# Fitting a nanobody to a chemoreceptor zinc-binding domain

The nanobody studied here covers a mostly helical surface, where charged side chains lie among small hydrophobic patches. Its target is a chemoreceptor zinc-binding domain-containing protein from a Bryobacteraceae bacterium.

Target sequence: MDAKVMAKRSELVSMVRRAISSHIRWRAYAQGLVAGVPVTEDKLPVAHTECRFGKWYFGEGMSAFGHLQIFKDIQGPHETLHAVYAQIHELVSRQRLAEAEAKLAQLTAISRTLIEQLELLEAEVGSR

Starting nanobody: QVQLVESGGGLVQVGGSLRLSCVVSGSIPSFNVMGWYRQAPGKRREMVADIFDDGSAIYAGSVKGRFTISRDNAKKTSYLQMNNVKPEDTGVYYCRLLLRIDYWGQGTQVTVSS

Modelled complex:
């Protein structure tokens, strides 16, 4: 395996691990919002294309791994997680806490799906 | 198998201090969130504090400045230092570990007496 291929695989593994950690953090933030933790700048919603993982995913990641179906399968859950987080943030800002709590269940399920798919991507690329 | 065991609960006088511990057993990834929630009789379970794998923490407004969450990653343990306790701090305190799914301890009772 040539050095360029190994470097791209190592970059993917590092980015996937960071993505798992950061999106677990987003779930913790959502739980905090529903529980009344004050909103700070680092908890504001961002587009899925603008988070650190998203910038890599639609840039260098797509160029290197966009041909893999397991890589493409990440896009939907990732986008959905960011969208549901934004919905929770909006509902909390309007004091609609029961609805935000119901959305938190949806976020939890999407977070699990995203993390599972990231783990599968890491295993597929890391085993080769 | 991931299990969470709380300790350190009990009776404490108003204005006093108490330290809760939660030990995680089993293998866990380094990327995780540990935390504490509490539930008073007849009330909903509420967040107290979360601590992230990098040591940063968030606190509910009702405890900020009085409680400190910390963690020892080598021991897979989180701590909740409760200072200047008030009657409204009485309740069952649950530790929590946030990974792909949420893991919860069985809870430890804290009772603040006047």
């Amino acid at each position: 395996m040539d050095a360029k291929v190994m470097a791209k695989r190592s970059e993917l593994v590092s980015m996937v691990r960071r993505a798992i950690s950061s999106h677990i953090r987003w779930r913790a933030y959502a739980q905090g919002l529903v529980a009344g933790v004050p909103v700070t700048e680092d908890k504001l919603p961002v587009a899925h294309t603008e988070c650190r993982f998203g910038k890599w995913y639609f840039g260098e990641g797509m160029s290197a791994f966009g041909h893999l179906q397991i890589f493409k399968d990440i896009q939907g859950p990732h986008e959905t997680l960011h969208a549901v987080y934004a919905q929770i943030h909006e509902l909390v800002s309007r004091q609609r806490l029961a609805e935000a709590e119901a959305k938190l269940a949806q976020l939890t399920a999407i977070s699990r799906t995203l993390i599972e798919q990231l783990e599968l991507l890491e295993a597929e690329v890391g085993s080769r | 198998q991931v299990q969470l065991v709380e300790s350190g609960g009990g009776l404490v006088q108003v204005g006093g201090s108490l330290r809760l511990s939660c030990v995680v057993s089993g293998s866990i990834p380094s990327f995780n969130v540990m935390g504490w929630y509490r539930q008073a009789p007849g009330k909903r379970r509420e967040m107290v504090a979360d601590i992230f794998d990098d040591g940063s923490a968030i606190y509910a407004g009702s405890v900020k400045g009085r409680f400190t969450i910390s963690r020892d990653n080598a021991k897979k343990t989180s701590y909740l230092q409760m200072n200047n306790v008030k009657p409204e701090d009485t309740g069952v305190y649950y530790c929590r570990l946030l990974l792909r799914i949420d893991y919860w301890g069985q809870g430890t009772q804290v009772t603040v007496s006047s």

Numbering is sequential along each chain and follows no antibody scheme. All structures and binding outcomes are computational estimates, and none has been measured.

At the start, the binder's CDR1 loop rests Phe31 on target Ser21 and Ile24. CDR2 gathers around target Arg25, while CDR3 reaches from target Arg27 and Gln31 to the helix bearing Arg112. Each design adds mutations to the template, meaning the best design so far.

## Design 1: Ile101Ser/Asp102Asn

What happens to binding if we go with Ile101Ser/Asp102Asn?

Prediction: Binding gets much weaker, so the template stays.

In CDR3, Ile101 lies against target Arg112, and Asp102 forms a salt bridge with target Arg27. The variant cannot be placed reliably on the target. Serine offers less packing surface and asparagine has no charge, so either loss could matter.

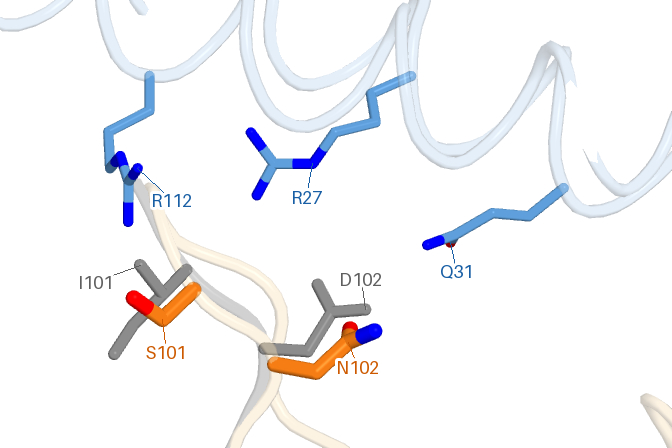
Ile101Ser/Asp102Asn laid onto the template's pose near target Arg27, Gln31 and Arg112, with old side chains gray, new ones orange and target residues blue. Dashes in these pictures mark polar contacts in a single prediction; the discussion ignores those that don't recur across predictions.

## Design 2: Ser56Phe/Tyr59Phe

Can the Ser56Phe/Tyr59Phe variant out-bind the template?

Prediction: No, it falls far short and is set aside.

Both CDR2 residues are peripheral: Ser56 grazes target Arg25, and Tyr59 grazes target Val37. One mutation adds a bulky ring, and both remove a hydroxyl. No dependable binding arrangement emerges, and such light original contacts do not explain why.

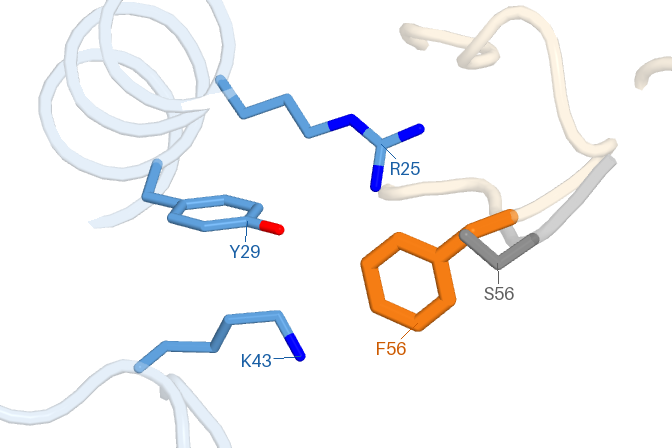
Binder Ser56Phe with target Arg25, Tyr29 and Lys43.

## Design 3: Asp50Asn/Asp53Gly

What does Asp50Asn/Asp53Gly do to binding?

Prediction: It impairs binding severely, and both aspartates stay.

In CDR2, Asp50 only brushes target Ala28, but Asp53 makes a salt bridge with target Arg25. The variant's position on the target is uncertain. Removing two negative charges plausibly weakens the attraction to this arginine-bearing helix, and glycine may also loosen the loop.

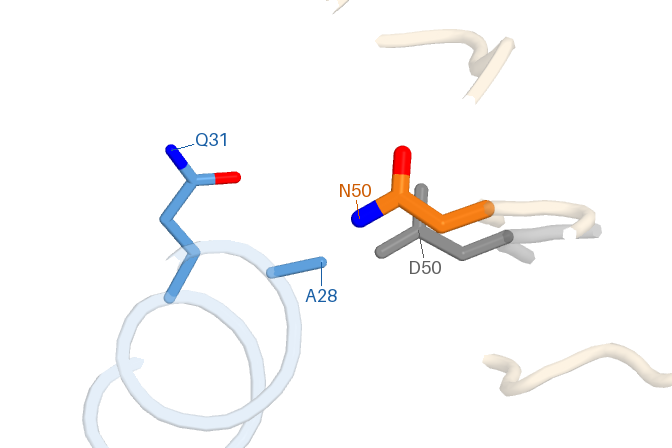
Binder Asp50Asn with target Ala28 and Gln31.

## Design 4: Phe52Tyr/Asp53Glu

Is it true that Phe52Tyr/Asp53Glu would leave binding unaffected?

Prediction: No, binding would rise. This design becomes the template.

In CDR2, Phe52 packs against target Arg25, Ala28 and Tyr29, whereas Tyr52 keeps only the Arg25 contact. Binder Glu53 preserves the salt bridge to that arginine. Elsewhere, binder Leu98 trades target Ile24 and Arg27 for Gln31, and binder Met47 leaves target Ala35.

Added packing therefore does not explain the gain. A longer acid and a more polar ring may suit target Arg25 better, though their effects cannot be separated.

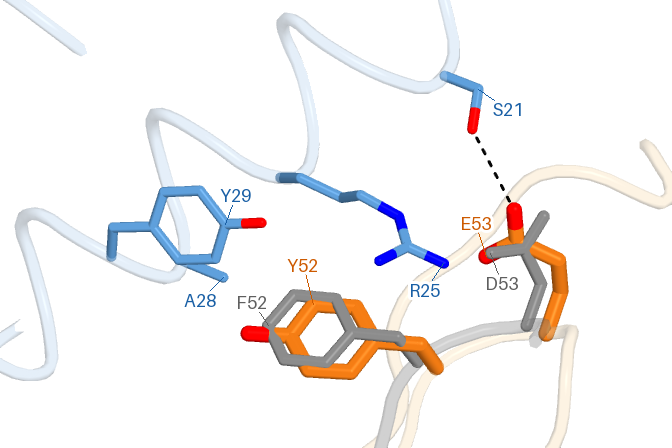
Binder Phe52Tyr/Asp53Glu with target Ser21, Arg25, Ala28 and Tyr29.

## Design 5: Arg100Tyr/Ile101Gly

True or false: compared with the template, Arg100Tyr/Ile101Gly changes binding very little?

Prediction: False; binding improves greatly. Both CDR3 mutations join the template.

Binder Arg100 lies along target Arg112, Ile115 and Glu116 and forms a salt bridge with Glu119. Its replacement, Tyr100, packs against target Ile115, Glu116 and Glu119, hydrogen-bonding to the last. Binder Gly101 gives up isoleucine's contact with target Arg112 and makes a backbone hydrogen bond to target Arg27. Binder Phe31, Val33 and Leu98 also pick up target Ile20, Ile24 and Arg27, respectively.

Tyrosine removes a positive charge near target Arg112, and glycine may let the backbone approach target Arg27. Either could help the loop settle.

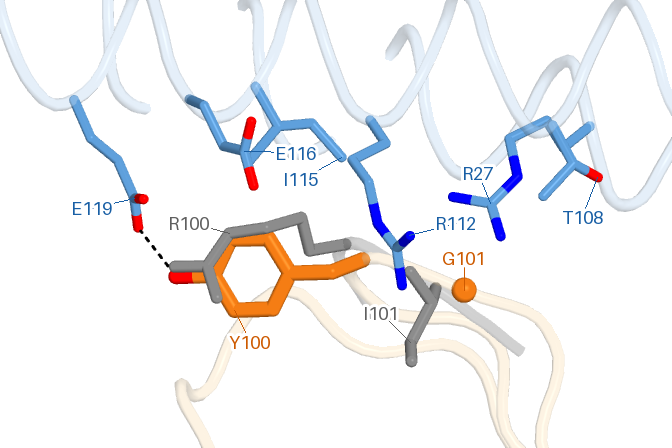
Binder Arg100Tyr/Ile101Gly with target Arg27, Thr108, Arg112, Ile115, Glu116 and Glu119.

## Design 6: Tyr59Phe/Arg96Met

What happens to binding with Tyr59Phe/Arg96Met?

Prediction: It gets much weaker, and the template is unchanged.

CDR2's Tyr59 hardly reaches target Val37, while CDR3's Arg96 hydrogen-bonds to target Gln31. Modelling finds no trustworthy fit for the variant. Methionine cannot replace arginine as a hydrogen-bond donor, but Tyr59Phe also appears in design 2 and may share the blame.

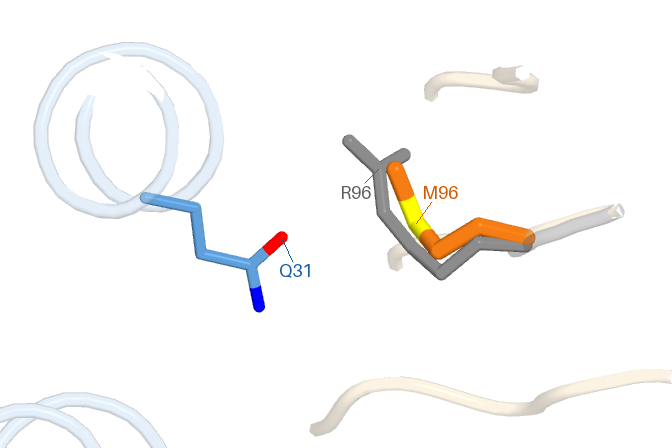
Binder Arg96Met laid onto the template's pose beside target Gln31.

## Design 7: Pro29Gly/Leu99Trp

Can the Pro29Gly/Leu99Trp variant out-bind the template?

Prediction: Yes, it can, and it becomes the new template.

CDR1 position 29 makes no lasting target contact as proline or glycine. In CDR3, Trp99 keeps leucine's backbone hydrogen bond to target Arg27. The differences lie elsewhere: binder Phe31 exchanges target Ile24 for Arg17, binder Val33 and Leu98 gain target Ala28 and Gln31 respectively, and binder Ile58 loses target Tyr29. This suggests an indirect benefit through loop positioning, which either mutation could supply.

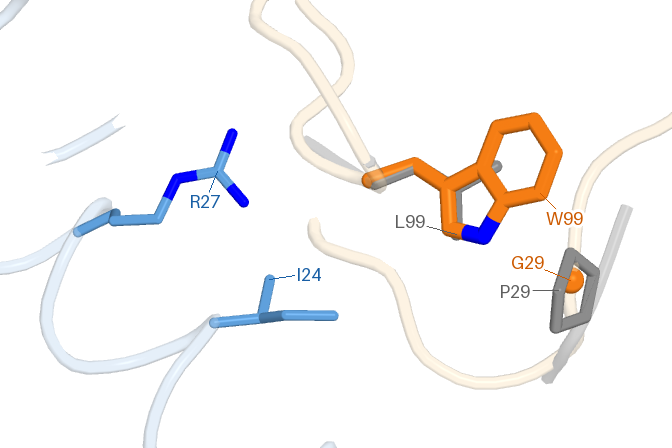
Binder Pro29Gly/Leu99Trp with target Ile24 and Arg27.

## Design 8: Val33Trp/Gly101Gln

How does Val33Trp/Gly101Gln affect binding?

Prediction: It impairs binding greatly, so neither mutation is kept.

CDR1's Val33 nestles against target Ile24, Arg25 and Ala28, and the backbone of CDR3's Gly101 bonds to target Arg27. The variant has no convincing placement. Both mutations add bulk close to the same helix, making crowding a reasonable guess.

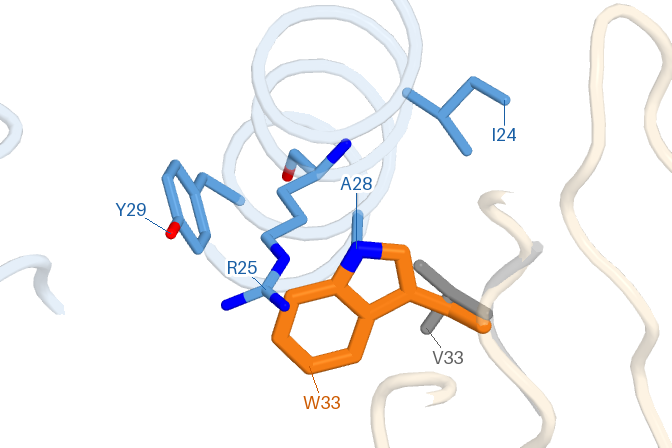
Binder Val33Trp laid onto the template's pose near target Ile24, Arg25, Ala28 and Tyr29.

## Design 9: Trp99Glu/Gly101Trp

Is it true that Trp99Glu/Gly101Trp would leave binding unaffected?

Prediction: No, binding would drop sharply. The template stands.

Both CDR3 positions keep their backbone hydrogen bonds to target Arg27. Binder Trp101 adds packing against target Arg112, but binder Tyr100 stops packing against target Glu119. The new ring may disturb its neighbor, or an acid may be a poor substitute for the binder's Trp99. These modest contact changes do not fully explain so large a loss.

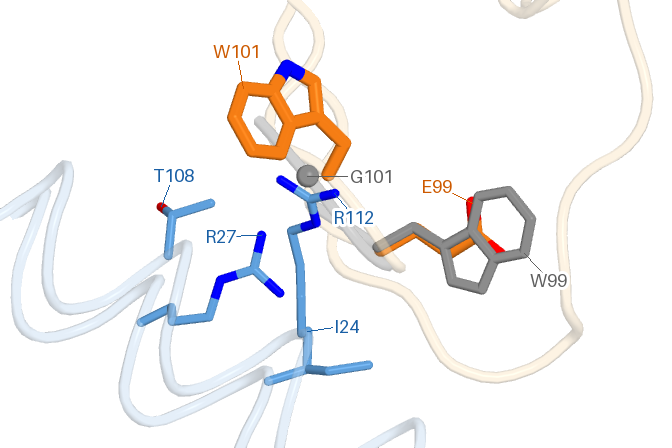
Binder Trp99Glu/Gly101Trp with target Ile24, Arg27, Thr108 and Arg112.

## Design 10: Asp54His/Ser56Phe

True or false: Asp54His/Ser56Phe makes little difference to binding?

Prediction: False; binding deteriorates badly, and the pair is dropped.

In the template's CDR2, Asp54 forms a salt bridge with target Arg25, which Ser56 just brushes. The variant sits differently, with His54 hydrogen-bonding to target Glu79 and Phe56 resting on target Gln75 and Gly76. These contacts apparently cannot make up for the original arrangement. Ser56Phe now features in two losses, though never alone.

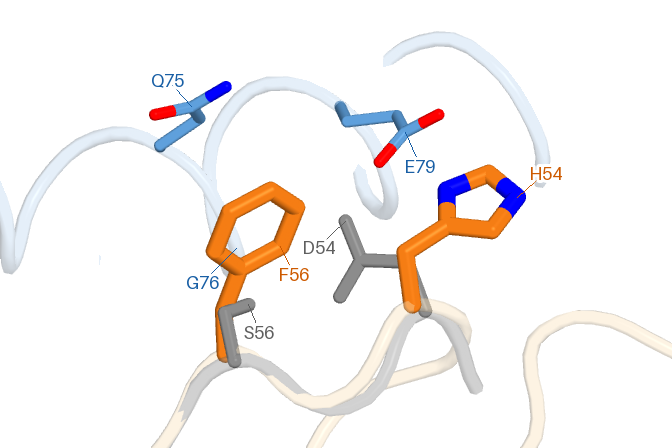
Binder Asp54His/Ser56Phe with target Gln75, Gly76 and Glu79, the template laid onto the new pose.

## Design 11: Tyr52Trp/Arg96His

What happens to binding if we choose Tyr52Trp/Arg96His?

Prediction: It becomes far weaker, leaving the template in place.

CDR2's Tyr52 leans on target Arg25, and CDR3's Arg96 hydrogen-bonds to target Gln31. The new complex is too uncertain to read contacts from. Tryptophan may be too broad for the first site, and histidine too short for the second.

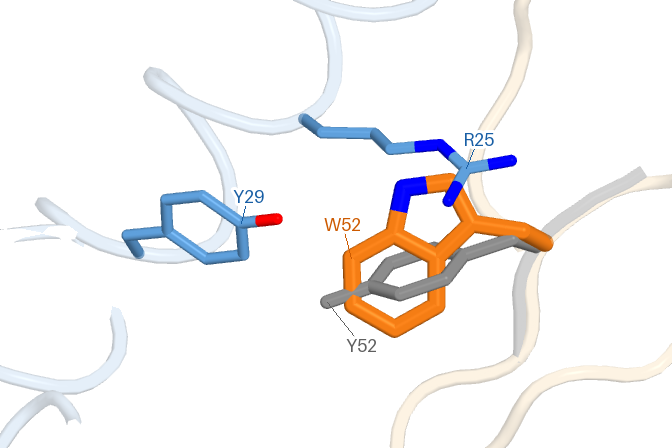
Binder Tyr52Trp laid onto the template's pose near target Arg25 and Tyr29.

## Design 12: Arg96Thr/Gly101His

Can Arg96Thr/Gly101His bind better than the template?

Prediction: No, it falls short and is not carried forward.

In CDR3, Thr96 loses arginine's hydrogen bond and scarcely reaches target Gln31, which also loses its packing with binder Leu98 and its hydrogen bond with binder Asp102. Binder His101 keeps the backbone bond to target Arg27 and adds packing and a hydrogen bond with target Arg112.

In the binder's framework, Tyr37 gains a hydrogen bond to target Gln31 and contact with target Ala35, while Met47 meets target Gly32. These additions seem insufficient to replace CDR3's hold on that glutamine.

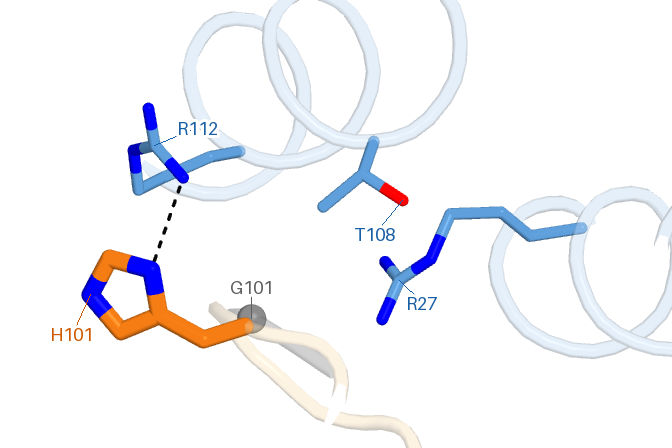
Binder Gly101His with target Arg27, Thr108 and Arg112.

## Design 13: Tyr52Phe/Gly101Val

What does Tyr52Phe/Gly101Val do to binding?

Prediction: It impairs binding, so the template remains.

CDR2's Phe52 still touches target Arg25 and, along with binder Ile58, regains target Tyr29. CDR3's Val101 retains the backbone bond to target Arg27 and adds contact with target Thr108. However, binder Leu98 loses target Gln31, and binder Tyr100 loses target Arg112. Branched valine may shift CDR3, or the missing tyrosine hydroxyl may matter.

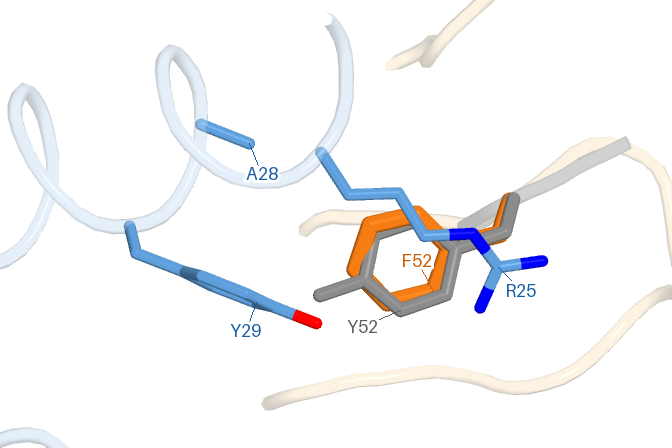
Binder Tyr52Phe with target Arg25, Ala28 and Tyr29.

## Design 14: Glu53Asn/Gly101Pro

Would Glu53Asn/Gly101Pro leave binding unaffected?

Prediction: No, binding would fall steeply. Neither mutation is retained.

CDR2's Glu53 forms a salt bridge with target Arg25 and a hydrogen bond with target Ser21, while the shorter, neutral Asn53 holds neither. In CDR3, Pro101 loses glycine's backbone bond to target Arg27, perhaps because its ring restricts the backbone. Binder Val33 also loses target Ile24 and Arg25, and binder Leu98 loses target Gln31. Loosening the grip on both arginines probably explains the drop.

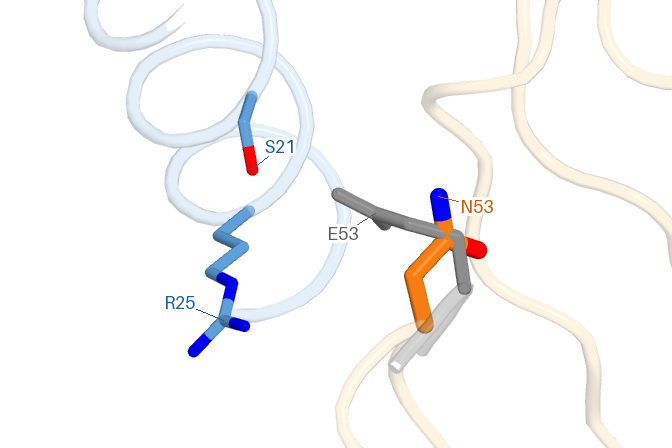
Binder Glu53Asn with target Ser21 and Arg25.

## Design 15: Glu53Lys/Leu98Ile

True or false: Glu53Lys/Leu98Ile binds much like the template?

Prediction: False; binding deteriorates severely, and the template holds.

CDR2's Glu53 engages target Ser21 and Arg25, while CDR3's Leu98 fits against target Arg27, Ala28 and Gln31. No reliable bound arrangement is found for the variant. Lysine probably repels target Arg25, and isoleucine, which branches nearer the backbone, may fit less well than leucine.

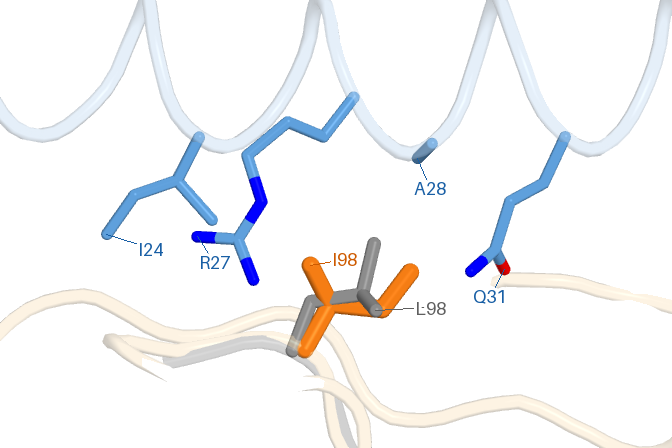
Binder Leu98Ile laid onto the template's pose near target Ile24, Arg27, Ala28 and Gln31.

## Design 16: Tyr52Met/Tyr100Trp

What happens to binding if we go with Tyr52Met/Tyr100Trp?

Prediction: It gets much weaker, so both tyrosines stay.

CDR2's Met52 still contacts target Arg25 but offers it no aromatic face. CDR3's Trp100 keeps target Arg112 and Ile115, adding contact with Glu116 and a backbone hydrogen bond to Arg112. It loses tyrosine's packing and hydrogen bond with target Glu119, and binder Val33 loses target Ile24. The missing ring at one site or the missing hydroxyl at the other could be responsible.

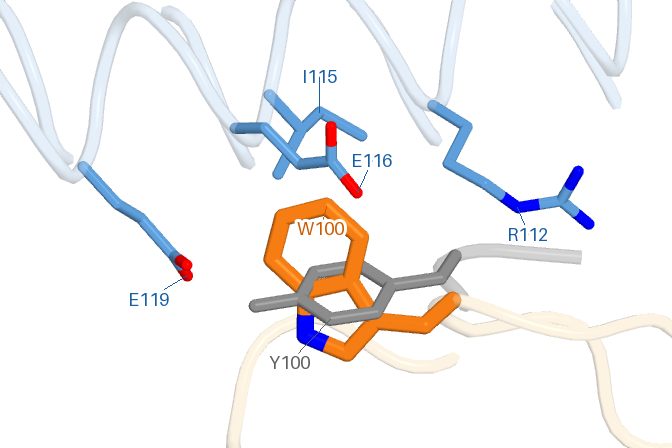
Binder Tyr100Trp with target Arg112, Ile115, Glu116 and Glu119.

## What this target wants from a binder

The best overall is design 7, carrying Pro29Gly/Phe52Tyr/Asp53Glu/Leu99Trp/Arg100Tyr/Ile101Gly. It is predicted to bind far better than the starting nanobody, and its interface is modelled with confidence.

Final sequence: QVQLVESGGGLVQVGGSLRLSCVVSGSIGSFNVMGWYRQAPGKRREMVADIYEDGSAIYAGSVKGRFTISRDNAKKTSYLQMNNVKPEDTGVYYCRLLWYGDYWGQGTQVTVSS

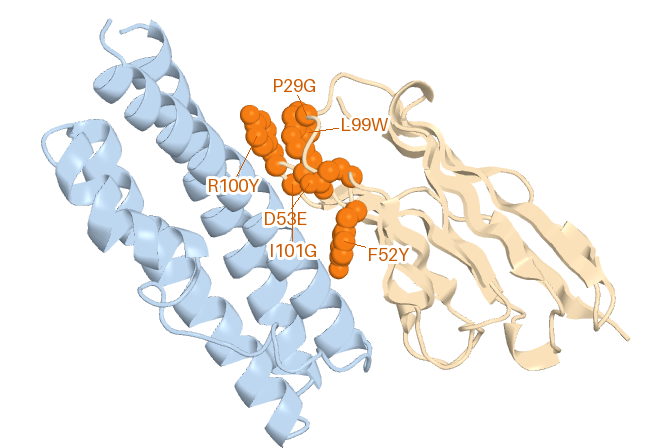
The whole final complex, with the target pale blue, the binder pale orange and side chains that differ from the start as orange spheres.

Because all mutations come in pairs, preferences at single positions are inferences. Around target Arg25, the predictions favor tyrosine at binder position 52 and acids at 53 and 54. At target Arg27, they favor backbone hydrogen bonds from binder Trp99 and Gly101, supported by a salt bridge from Asp102.

They also favor a long hydrogen-bond donor, binder Arg96, facing target Gln31, and a hydroxyl-bearing ring, binder Tyr100, spanning target Arg112, Ile115 and Glu119. The binder's compact hydrophobic Val33 and Leu98 cover the patch around target Ala28. Binder Phe31 and Met47 add packing and binder Arg44 pairs with target Glu101, though these positions are untested.

The predictions argue against neutralizing or reversing the interface acids, adding bulk at binder positions 33 or 56, shortening binder Arg96, or replacing binder Gly101. They give little reward for new contacts that come at the expense of those with target Arg25, Arg27, Gln31 and Glu119.